# Side-chain replacements in a minibinder directed at ParM

The target is plasmid segregation protein ParM from Enterobacterales.

Target sequence: MLKIACDDGSTSVKLAWLENEKIVTHISPNSFKEGWNTEILSNNPVFNYLVDDKKYTFDIGSSSVIETTHVSYQYSALNRLAIHHALLTSGLLPQDIELTVTLPVTEFFTEDAQINEKNIQRKKENILKKVNINKGENFNIVNVMVMPESIPAVREVLIKDNISSLEHKHAFGVSIAAKALYF

Starting binder sequence: SLEEEIKALKKEIKIIYLEGIVEITAYLLASGLSDEQQEEVLDSLEDKLREAKAIFKKSRASESVKELKELKKQMRAKMDEVIANLEKAVAAAQ

Here is the predicted structure of the unmutated complex.
């Protein structure tokens, strides 16, 4: 099962995975609007979605693009949609995947600087909900791990370790952070 | 307003502290040290990290702009000190 690292930030989704022991990356902007586009009017592929019974489309440059810079975005249908869209435009074929995603440090930790298990679970549950594409097959996210929105070095560590050890690195990294906060 | 400034300073201090913890974790994960060595390095920082936590806790209880500005300076200096000690400890273990 393919393991993908995902920096699902407020303006774009950045994906990384391994192909033949080499790191592959992909970036997709968070540029969505309500409603569907028609294929007849588009010079590019049309990406129409149904998420929580609402219609969305990917549309770069529209003045009607939905704002994604609020903290509530991290737990929203639109965050889930942005991740699935990034996957569908990555060059990967739809398949079962394991995903590591991020939360801002102010969401990953409580006001008392403890690990916020409630927010982590809320993030996981949101991403595990279905996204329906109007045409074709979609990815199935089987498992989700959550890391704090990182300083660039954390992403480099995940990439350098061939992502194949990702679950161990995630668990150990969480334990190190928890021990540092416990002192 | 005064209330807004207090809230903003508390948030800044919290972010400095939490981002410092994430940076320590990232540095250790990227270090090439074994899990046991990473924990030993972290343990060597315990006293400094306890001091950082004390600064954070004091900031949460404060209602003084003057005190919060001082605590922000102290937190930044403390986390810089922790990172410097971390880099040194990792280099010595490699």
């Amino acid at each position: 099962m393919l393991k993908i690292a995902c920096d699902d930030g407020s303006t774009s989704v950045k994906l990384a995975w391994l192909e033949n022991e080499k790191i592959v990356t992909h970036i997709s902007p968070n540029s969505f609007k309500e409603g569907w586009n028609t294929e007849i009017l588009s010079n590019n592929p049309v990406f129409n979605y149904l998420v929580d019974d609402k219609k969305y489309t990917f549309d770069i440059g529209s003045s009607s693009v939905i704002e994604t810079t609020h903290v509530s975005y991290q737990y929203s249908a639109l965050n889930r949609l942005a991740i699935h869209h990034a996957l569908l435009t990555s060059g990967l074929l739809p398949q079962d995947i394991e995903l590591t995603v991020t939360l801002p440090v102010t969401e990953f930790f409580t006001e008392d600087a403890q690990i916020n298990e409630k927010n982590i679970q809320r993030k996981k549950e949101n991403i595990l909900k279905k996204v329906n594409i109007n045409k074709g097959e979609n990815f199935n996210i089987v498992n989700v791990m959550v890391m704090p929105e990182s300083i660039p070095a954390v992403r480099e560590v995940l990439i350098k370790d061939n992502i194949s050890s990702l679950e161990h690195k995630h668990a150990f990294g969480v334990s190190i952070a928890a021990k540092a906060l416990y002192f | 307003s005064l209330e807004e400034e207090i809230k903003a300073l508390k948030k800044e201090i919290k972010i400095i502290y939490l981002e410092g913890i994430v940076e320590i974790t990232a540095y250790l994960l990227a270090s090439g040290l074994s899990d046991e060595q990473q924990e030993e390095v972290l343990d060597s920082l315990e006293d400094k990290l306890r001091e950082a936590k004390a600064i954070f806790k004091k900031s949460r209880a404060s209602e003084s702009v003057k005190e919060l500005k001082e605590l922000k300076k102290q937190m930044r200096a403390k986390m810089d000190e922790v990172i410097a000690n971390l880099e040194k400890a990792v280099a010595a273990a490699q």

All structures and effects on binding described here are computed predictions, not experimental measurements.

## Round 1: T25H

The replacement T25H, in binder helix 1, ranks lower than the starting design, which remains the reference. Thr25 rests against target Gly173 and Ile176, whereas histidine meets target Phe183 in a shifted pose. Binder Glu23 gains contact with target Ala153, but binder Tyr17 loses target Leu181 and binder Ile21 loses target Ala177 and Ala180. The ring is probably too bulky for such a close approach to the target helix.

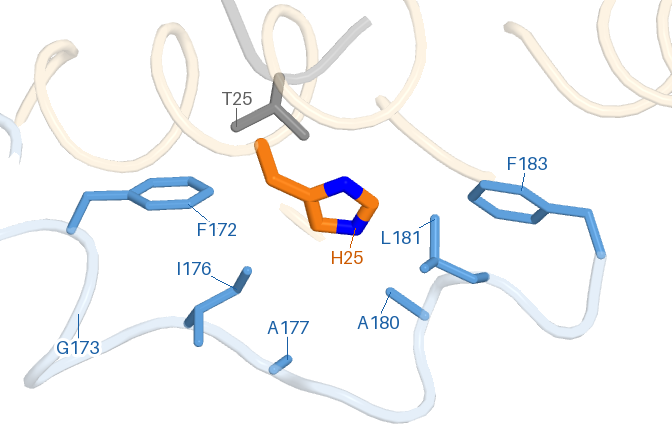
Close-up of T25H, with the old side chain in gray, the new one in orange, and target residues including Gly173, Ile176 and Phe183 in blue. In every panel, a dashed line is a polar contact in that particular model; the text counts only contacts that most of the models share.

## Round 2: I21L and E46D

Combining I21L in helix 1 with E46D in helix 2 gives a design that ranks far lower. In the reference, Ile21 fits against target Ala177, Ala180 and Leu181, and Glu46 lies against target Phe183. The variant cannot be placed reliably on the target. Altered branching at position 21 or shorter reach at position 46 could spoil the fit, but their effects cannot be separated.

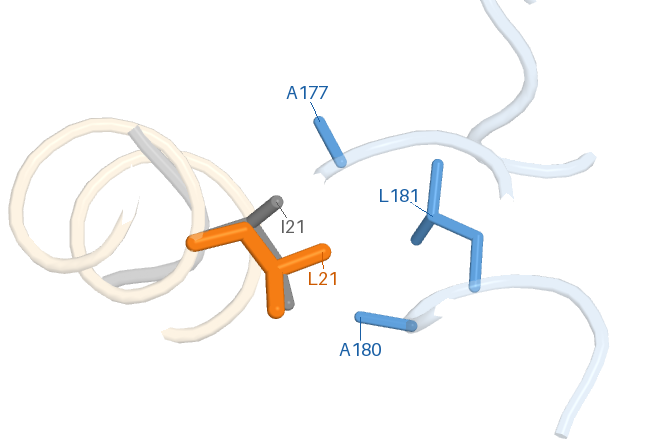
Binder replacement I21L with target Ala177, Ala180 and Leu181.

## Round 3: L42W and E46Y

With L42W and E46Y, both in helix 2, the binder ranks far lower than the reference. Leu42 normally nestles among target Ile176, Lys179, Ala180 and Phe183, and binder Glu46 shares that phenylalanine. No dependable bound arrangement emerges for the variant. Large aromatic groups a helical turn apart may crowd this surface, although either alone might be responsible.

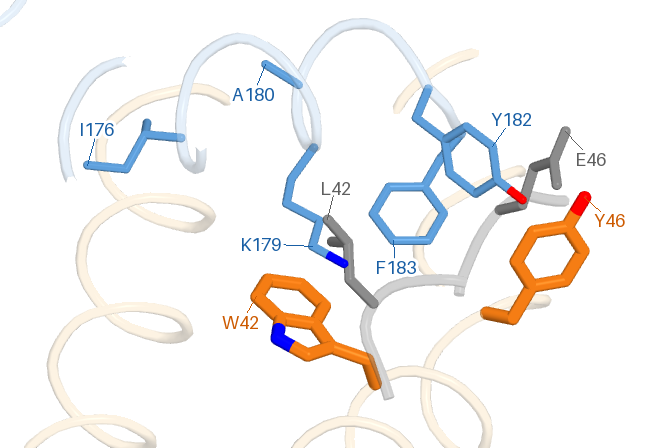
L42W and E46Y with target Ile176, Lys179, Ala180 and Phe183.

## Round 4: T25V

T25V, in helix 1, ranks higher and becomes the reference. Valine keeps threonine's contacts with target Gly173 and Ile176 and adds Ala177. The two side chains have nearly the same shape, but valine carries a methyl group in place of the hydroxyl. Together with the histidine result, this suggests a tight site that favors a compact, nonpolar group.

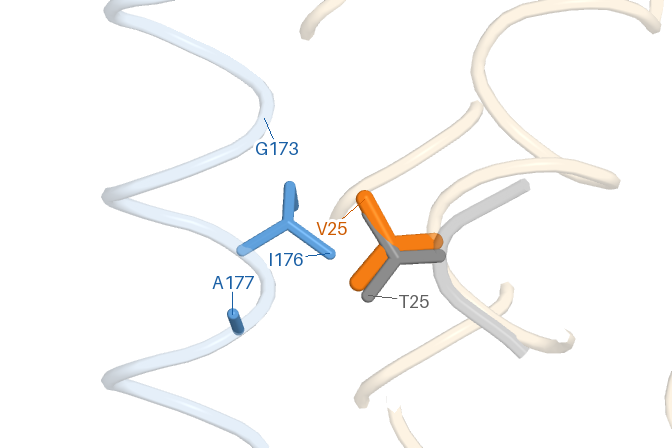
T25V beside target Gly173, Ile176 and Ala177.

## Round 5: Y17W and E46M

Y17W in helix 1 and E46M in helix 2 together rank far lower than the Val25 reference. Before the change, Tyr17 touches target Ala113 and Leu181, and Glu46 touches target Phe183; afterward, the binder's position is too uncertain to assign contacts. The larger indole may fit poorly at position 17. However, each pair involving Glu46 has fared badly, so loss of the glutamate is also a plausible cause.

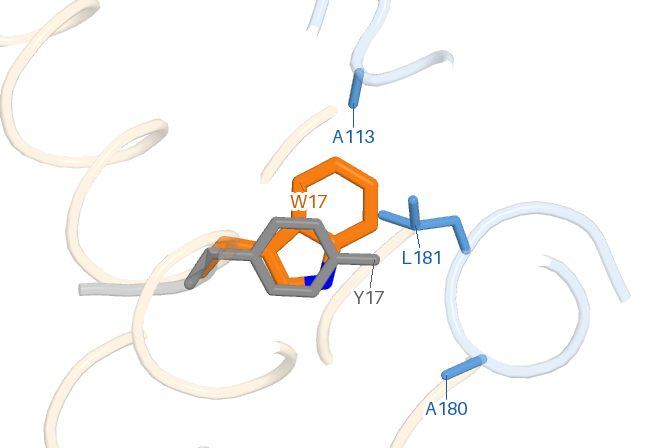
Y17W with target Ala113, Ala180 and Leu181.

## Round 6: L86A

The helix 3 replacement L86A ranks about level with the reference and is not retained. Neither leucine nor alanine makes persistent contact with the target here, which probably explains the indifference. The result does not establish whether the smaller side chain affects the binder's own stability.

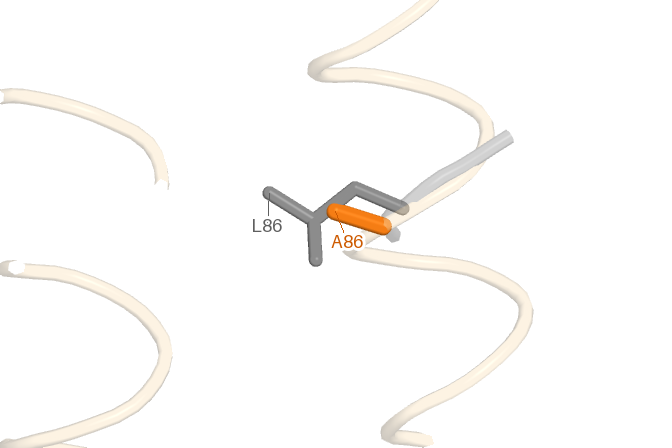
L86A, with no target residue near enough to be drawn.

## Round 7: K53R and K58R

A design carrying K53R and K58R in helix 2 ranks higher, and both replacements enter the reference. Lys53 hydrogen-bonds to the backbone of target Leu181 and Tyr182 and leans on Phe183, while Arg53 keeps only the bond to Leu181. Position 58 has no lasting target contact with either residue. Arginine's longer reach and planar guanidinium group might offer better bonding geometry, but the contacts do not explain the gain, and this round alone cannot assign it to either replacement.

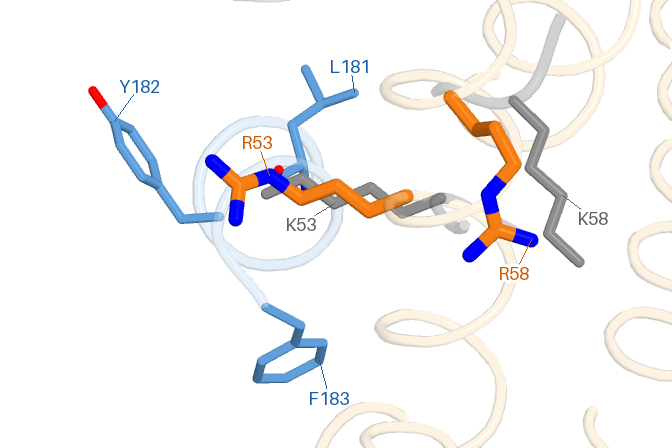
K53R and K58R, shown with target Leu181, Tyr182 and Phe183.

## Round 8: L42Y

On its own, L42Y in helix 2 ranks far lower than the updated reference. Tyrosine still touches target Ile176, Lys179 and Ala180 and adds hydrogen bonds to the backbone of Lys179 and Ala180, but it gives up Phe183. Elsewhere, binder Arg53 settles against target Leu181 and Tyr182, while the salt bridge from binder Asp43 to target Lys179 disappears. Binder Leu29 and Leu49 also part from target Gly173 and Ala180, respectively. The ring seems to disturb more than its new hydrogen bonds repay, consistent with the earlier tryptophan-containing pair.

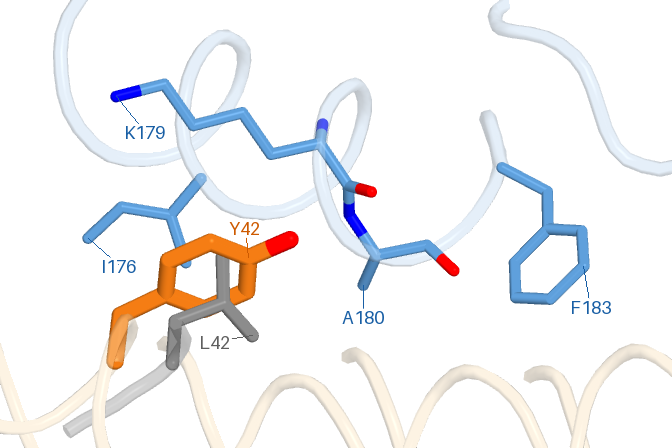
L42Y among target Ile176, Lys179, Ala180 and Phe183.

## Round 9: R53K

The reversal R53K, in helix 2, ranks lower, so arginine stays. Lysine keeps the backbone hydrogen bond to target Leu181 and recovers both the bond to Tyr182 and the contact with Phe183. Because binder Arg58 is present in both designs, this comparison isolates a benefit from Arg53. It also shows that a residue with more partners need not give stronger predicted binding.

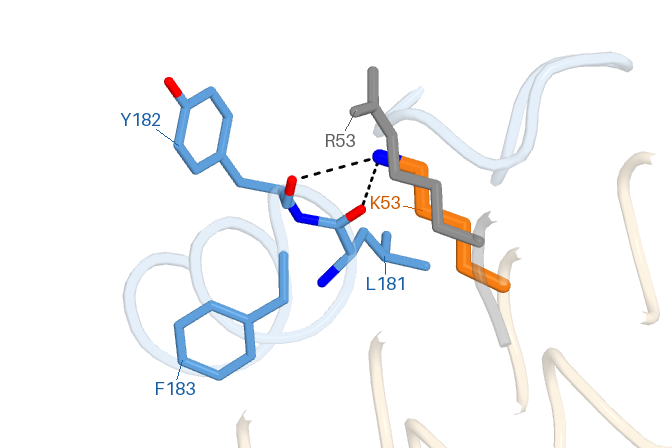
R53K near target Leu181, Tyr182 and Phe183.

## Round 10: L18A and R53K

When L18A in helix 1 accompanies R53K in helix 2, the design ranks far lower. In the reference, Leu18 covers a nonpolar patch formed by target Val105, Phe109 and Ala113, and Arg53 bonds to the backbone of target Leu181. The variant has no trustworthy placement. Since R53K alone is less damaging, the additional drop points to L18A, presumably because alanine is too short to cover the patch.

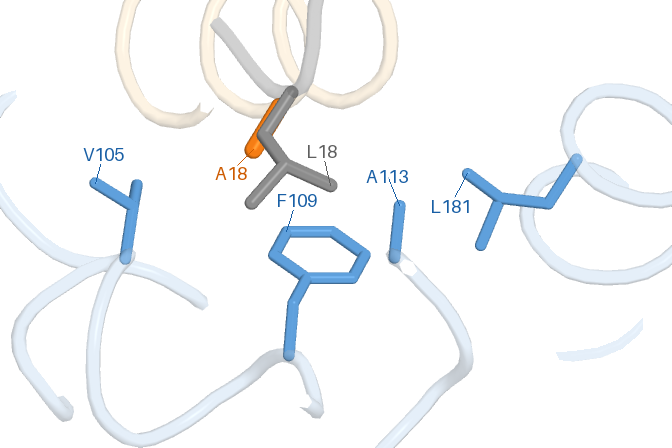
L18A with target Val105, Phe109, Ala113 and Leu181.

## Round 11: L18R

L18R, in helix 1, ranks far lower than the reference. Leucine's fit against target Val105, Phe109 and Ala113 gives way to a complex that cannot be modelled with confidence. Arginine has ample length, but burying its charge against these residues would be costly. Both replacements tried here are consistent with a need for hydrophobic bulk.

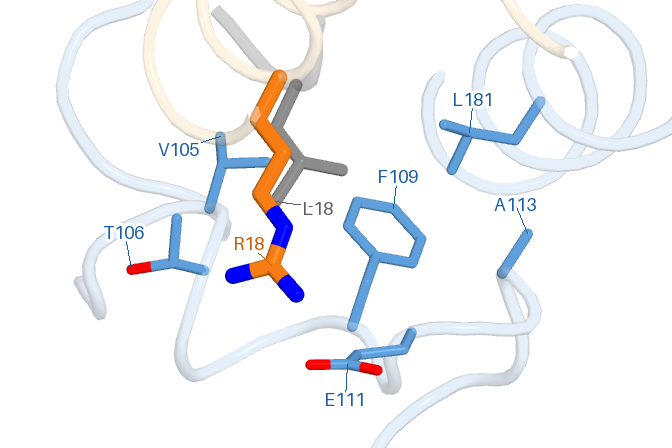
L18R with target residues including Val105, Phe109, Glu111 and Ala113.

## Round 12: K14R

With K14R in helix 1, the design ranks higher and takes over as the reference. Lys14 forms a salt bridge with Glu111 in a target loop, whereas Arg14 lies against the same residue without a modelled salt bridge. Arginine preserves the positive charge and may present a broader surface to the loop, though the contacts alone do not account for the improvement.

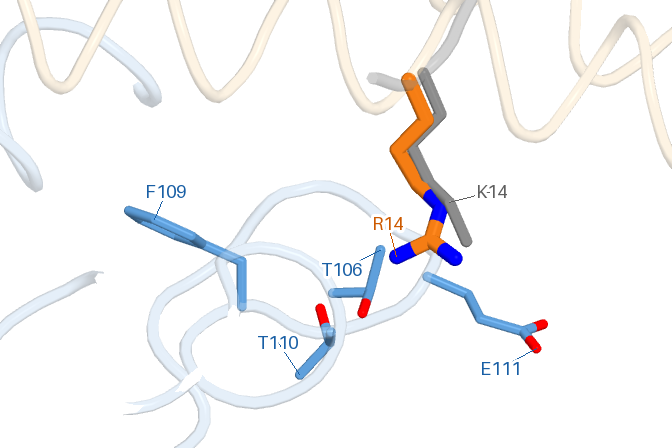
K14R beside target Thr106, Phe109, Thr110 and Glu111.

## Round 13: D43T and F56V

The helix 2 pair D43T and F56V ranks far lower than the Arg14 reference. The salt bridge from Asp43 to target Lys179 becomes a hydrogen bond from neutral threonine, and valine does not sustain the contacts of Phe56 with target Asp112 and Ala113. Binder Arg60 also loses its packing and backbone hydrogen bond with target Glu111, although binder Val22 picks up target Ser150. Lost charge pairing and a looser hold on the loop may both contribute; neither replacement is tested alone.

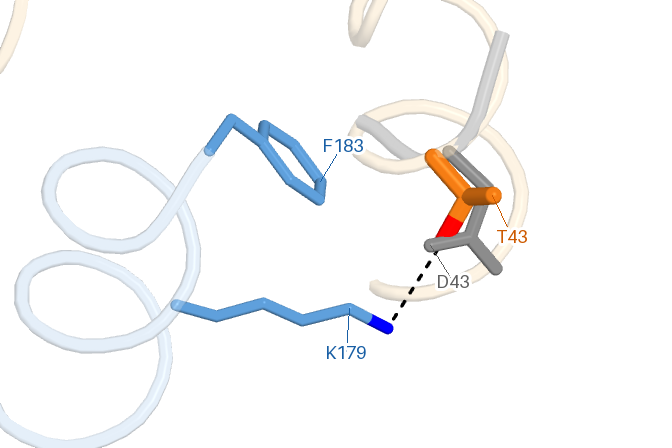
D43T with target Lys179 and Phe183.

## Round 14: R60K

R60K, in helix 2, leaves the ranking essentially unchanged, and the reference keeps arginine. Lysine preserves the salt bridge to target Asp112 but neither rests against target Glu111 nor bonds to its backbone. Positive charge therefore appears to matter more here than arginine's additional contacts.

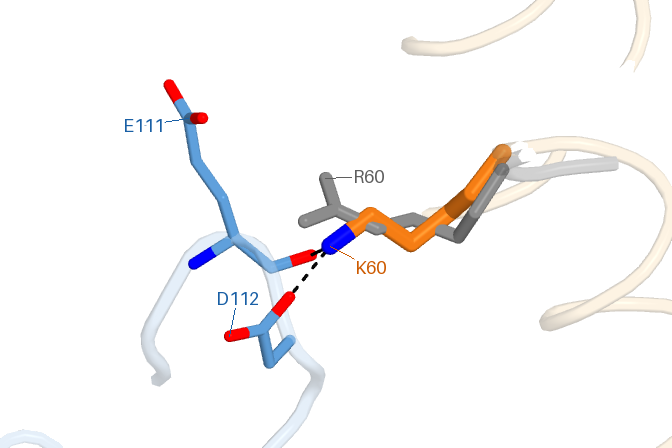
R60K beside target Glu111 and Asp112.

## Round 15: R14E and A26S

Introduced together in helix 1, R14E and A26S rank far lower and are discarded. Where Arg14 lies against target Glu111, glutamate only grazes Thr106, Thr110 and Glu111. Binder Ser26 keeps alanine's contact with target Val154 and adds Ala153. New hydrogen bonds join the backbone of binder Leu29 to target Lys169 and binder Arg53 to the backbone of target Phe183, while binder Ile21 loses target Ala177. Repulsion from the acidic loop is a plausible cause, but a hydroxyl in the nonpolar surroundings of position 26 could also be unfavorable.

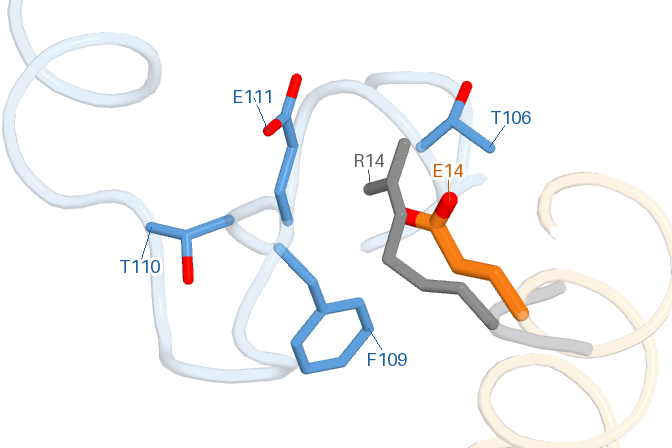
R14E with target Thr106, Phe109, Thr110 and Glu111.

## Final design and target preferences

The best design is the reference established in round 12. It carries K14R, T25V, K53R and K58R, ranks far higher than the starting binder, and has a confidently predicted interface.

Final binder sequence: SLEEEIKALKKEIRIIYLEGIVEIVAYLLASGLSDEQQEEVLDSLEDKLREARAIFKRSRASESVKELKELKKQMRAKMDEVIANLEKAVAAAQ

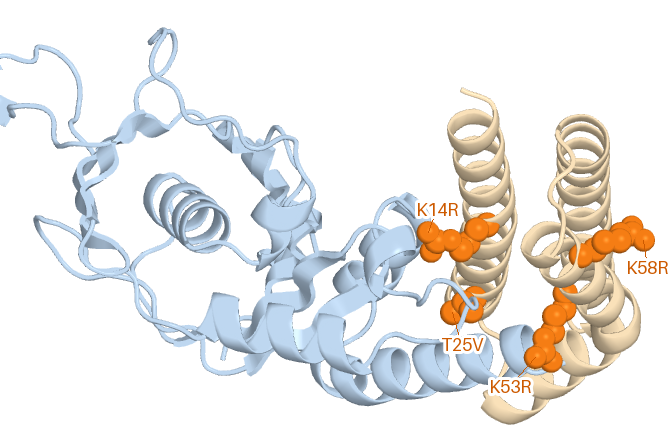
The whole final complex, with the target in pale blue, the binder in pale orange, and side chains that differ from the start as orange spheres.

The predictions favor a closely fitted nonpolar center on binder helices 1 and 2. The clearest preferences are for leucine at position 18, against target Val105, Phe109 and Ala113; compact valine at position 25, against target Gly173, Ile176 and Ala177; and leucine at position 42, against target Ile176, Lys179 and Phe183. Binder Tyr17, Ile21, Ala26, Asp43, Glu46 and Phe56 are reasonable to preserve, although the evidence for each comes only from paired replacements.

Around this center, the predictions favor positive side chains. Arginine outranks lysine at binder position 14, beside target Glu111, and at position 53, beside the backbone of target Leu181 and Tyr182. Either serves at position 60, opposite target Asp112, and binder Arg58 has no demonstrated benefit of its own. The changes to avoid, on these predictions, are bulky rings at binder positions 25 and 42, a very small or charged residue at 18, and probably a negative charge at 14.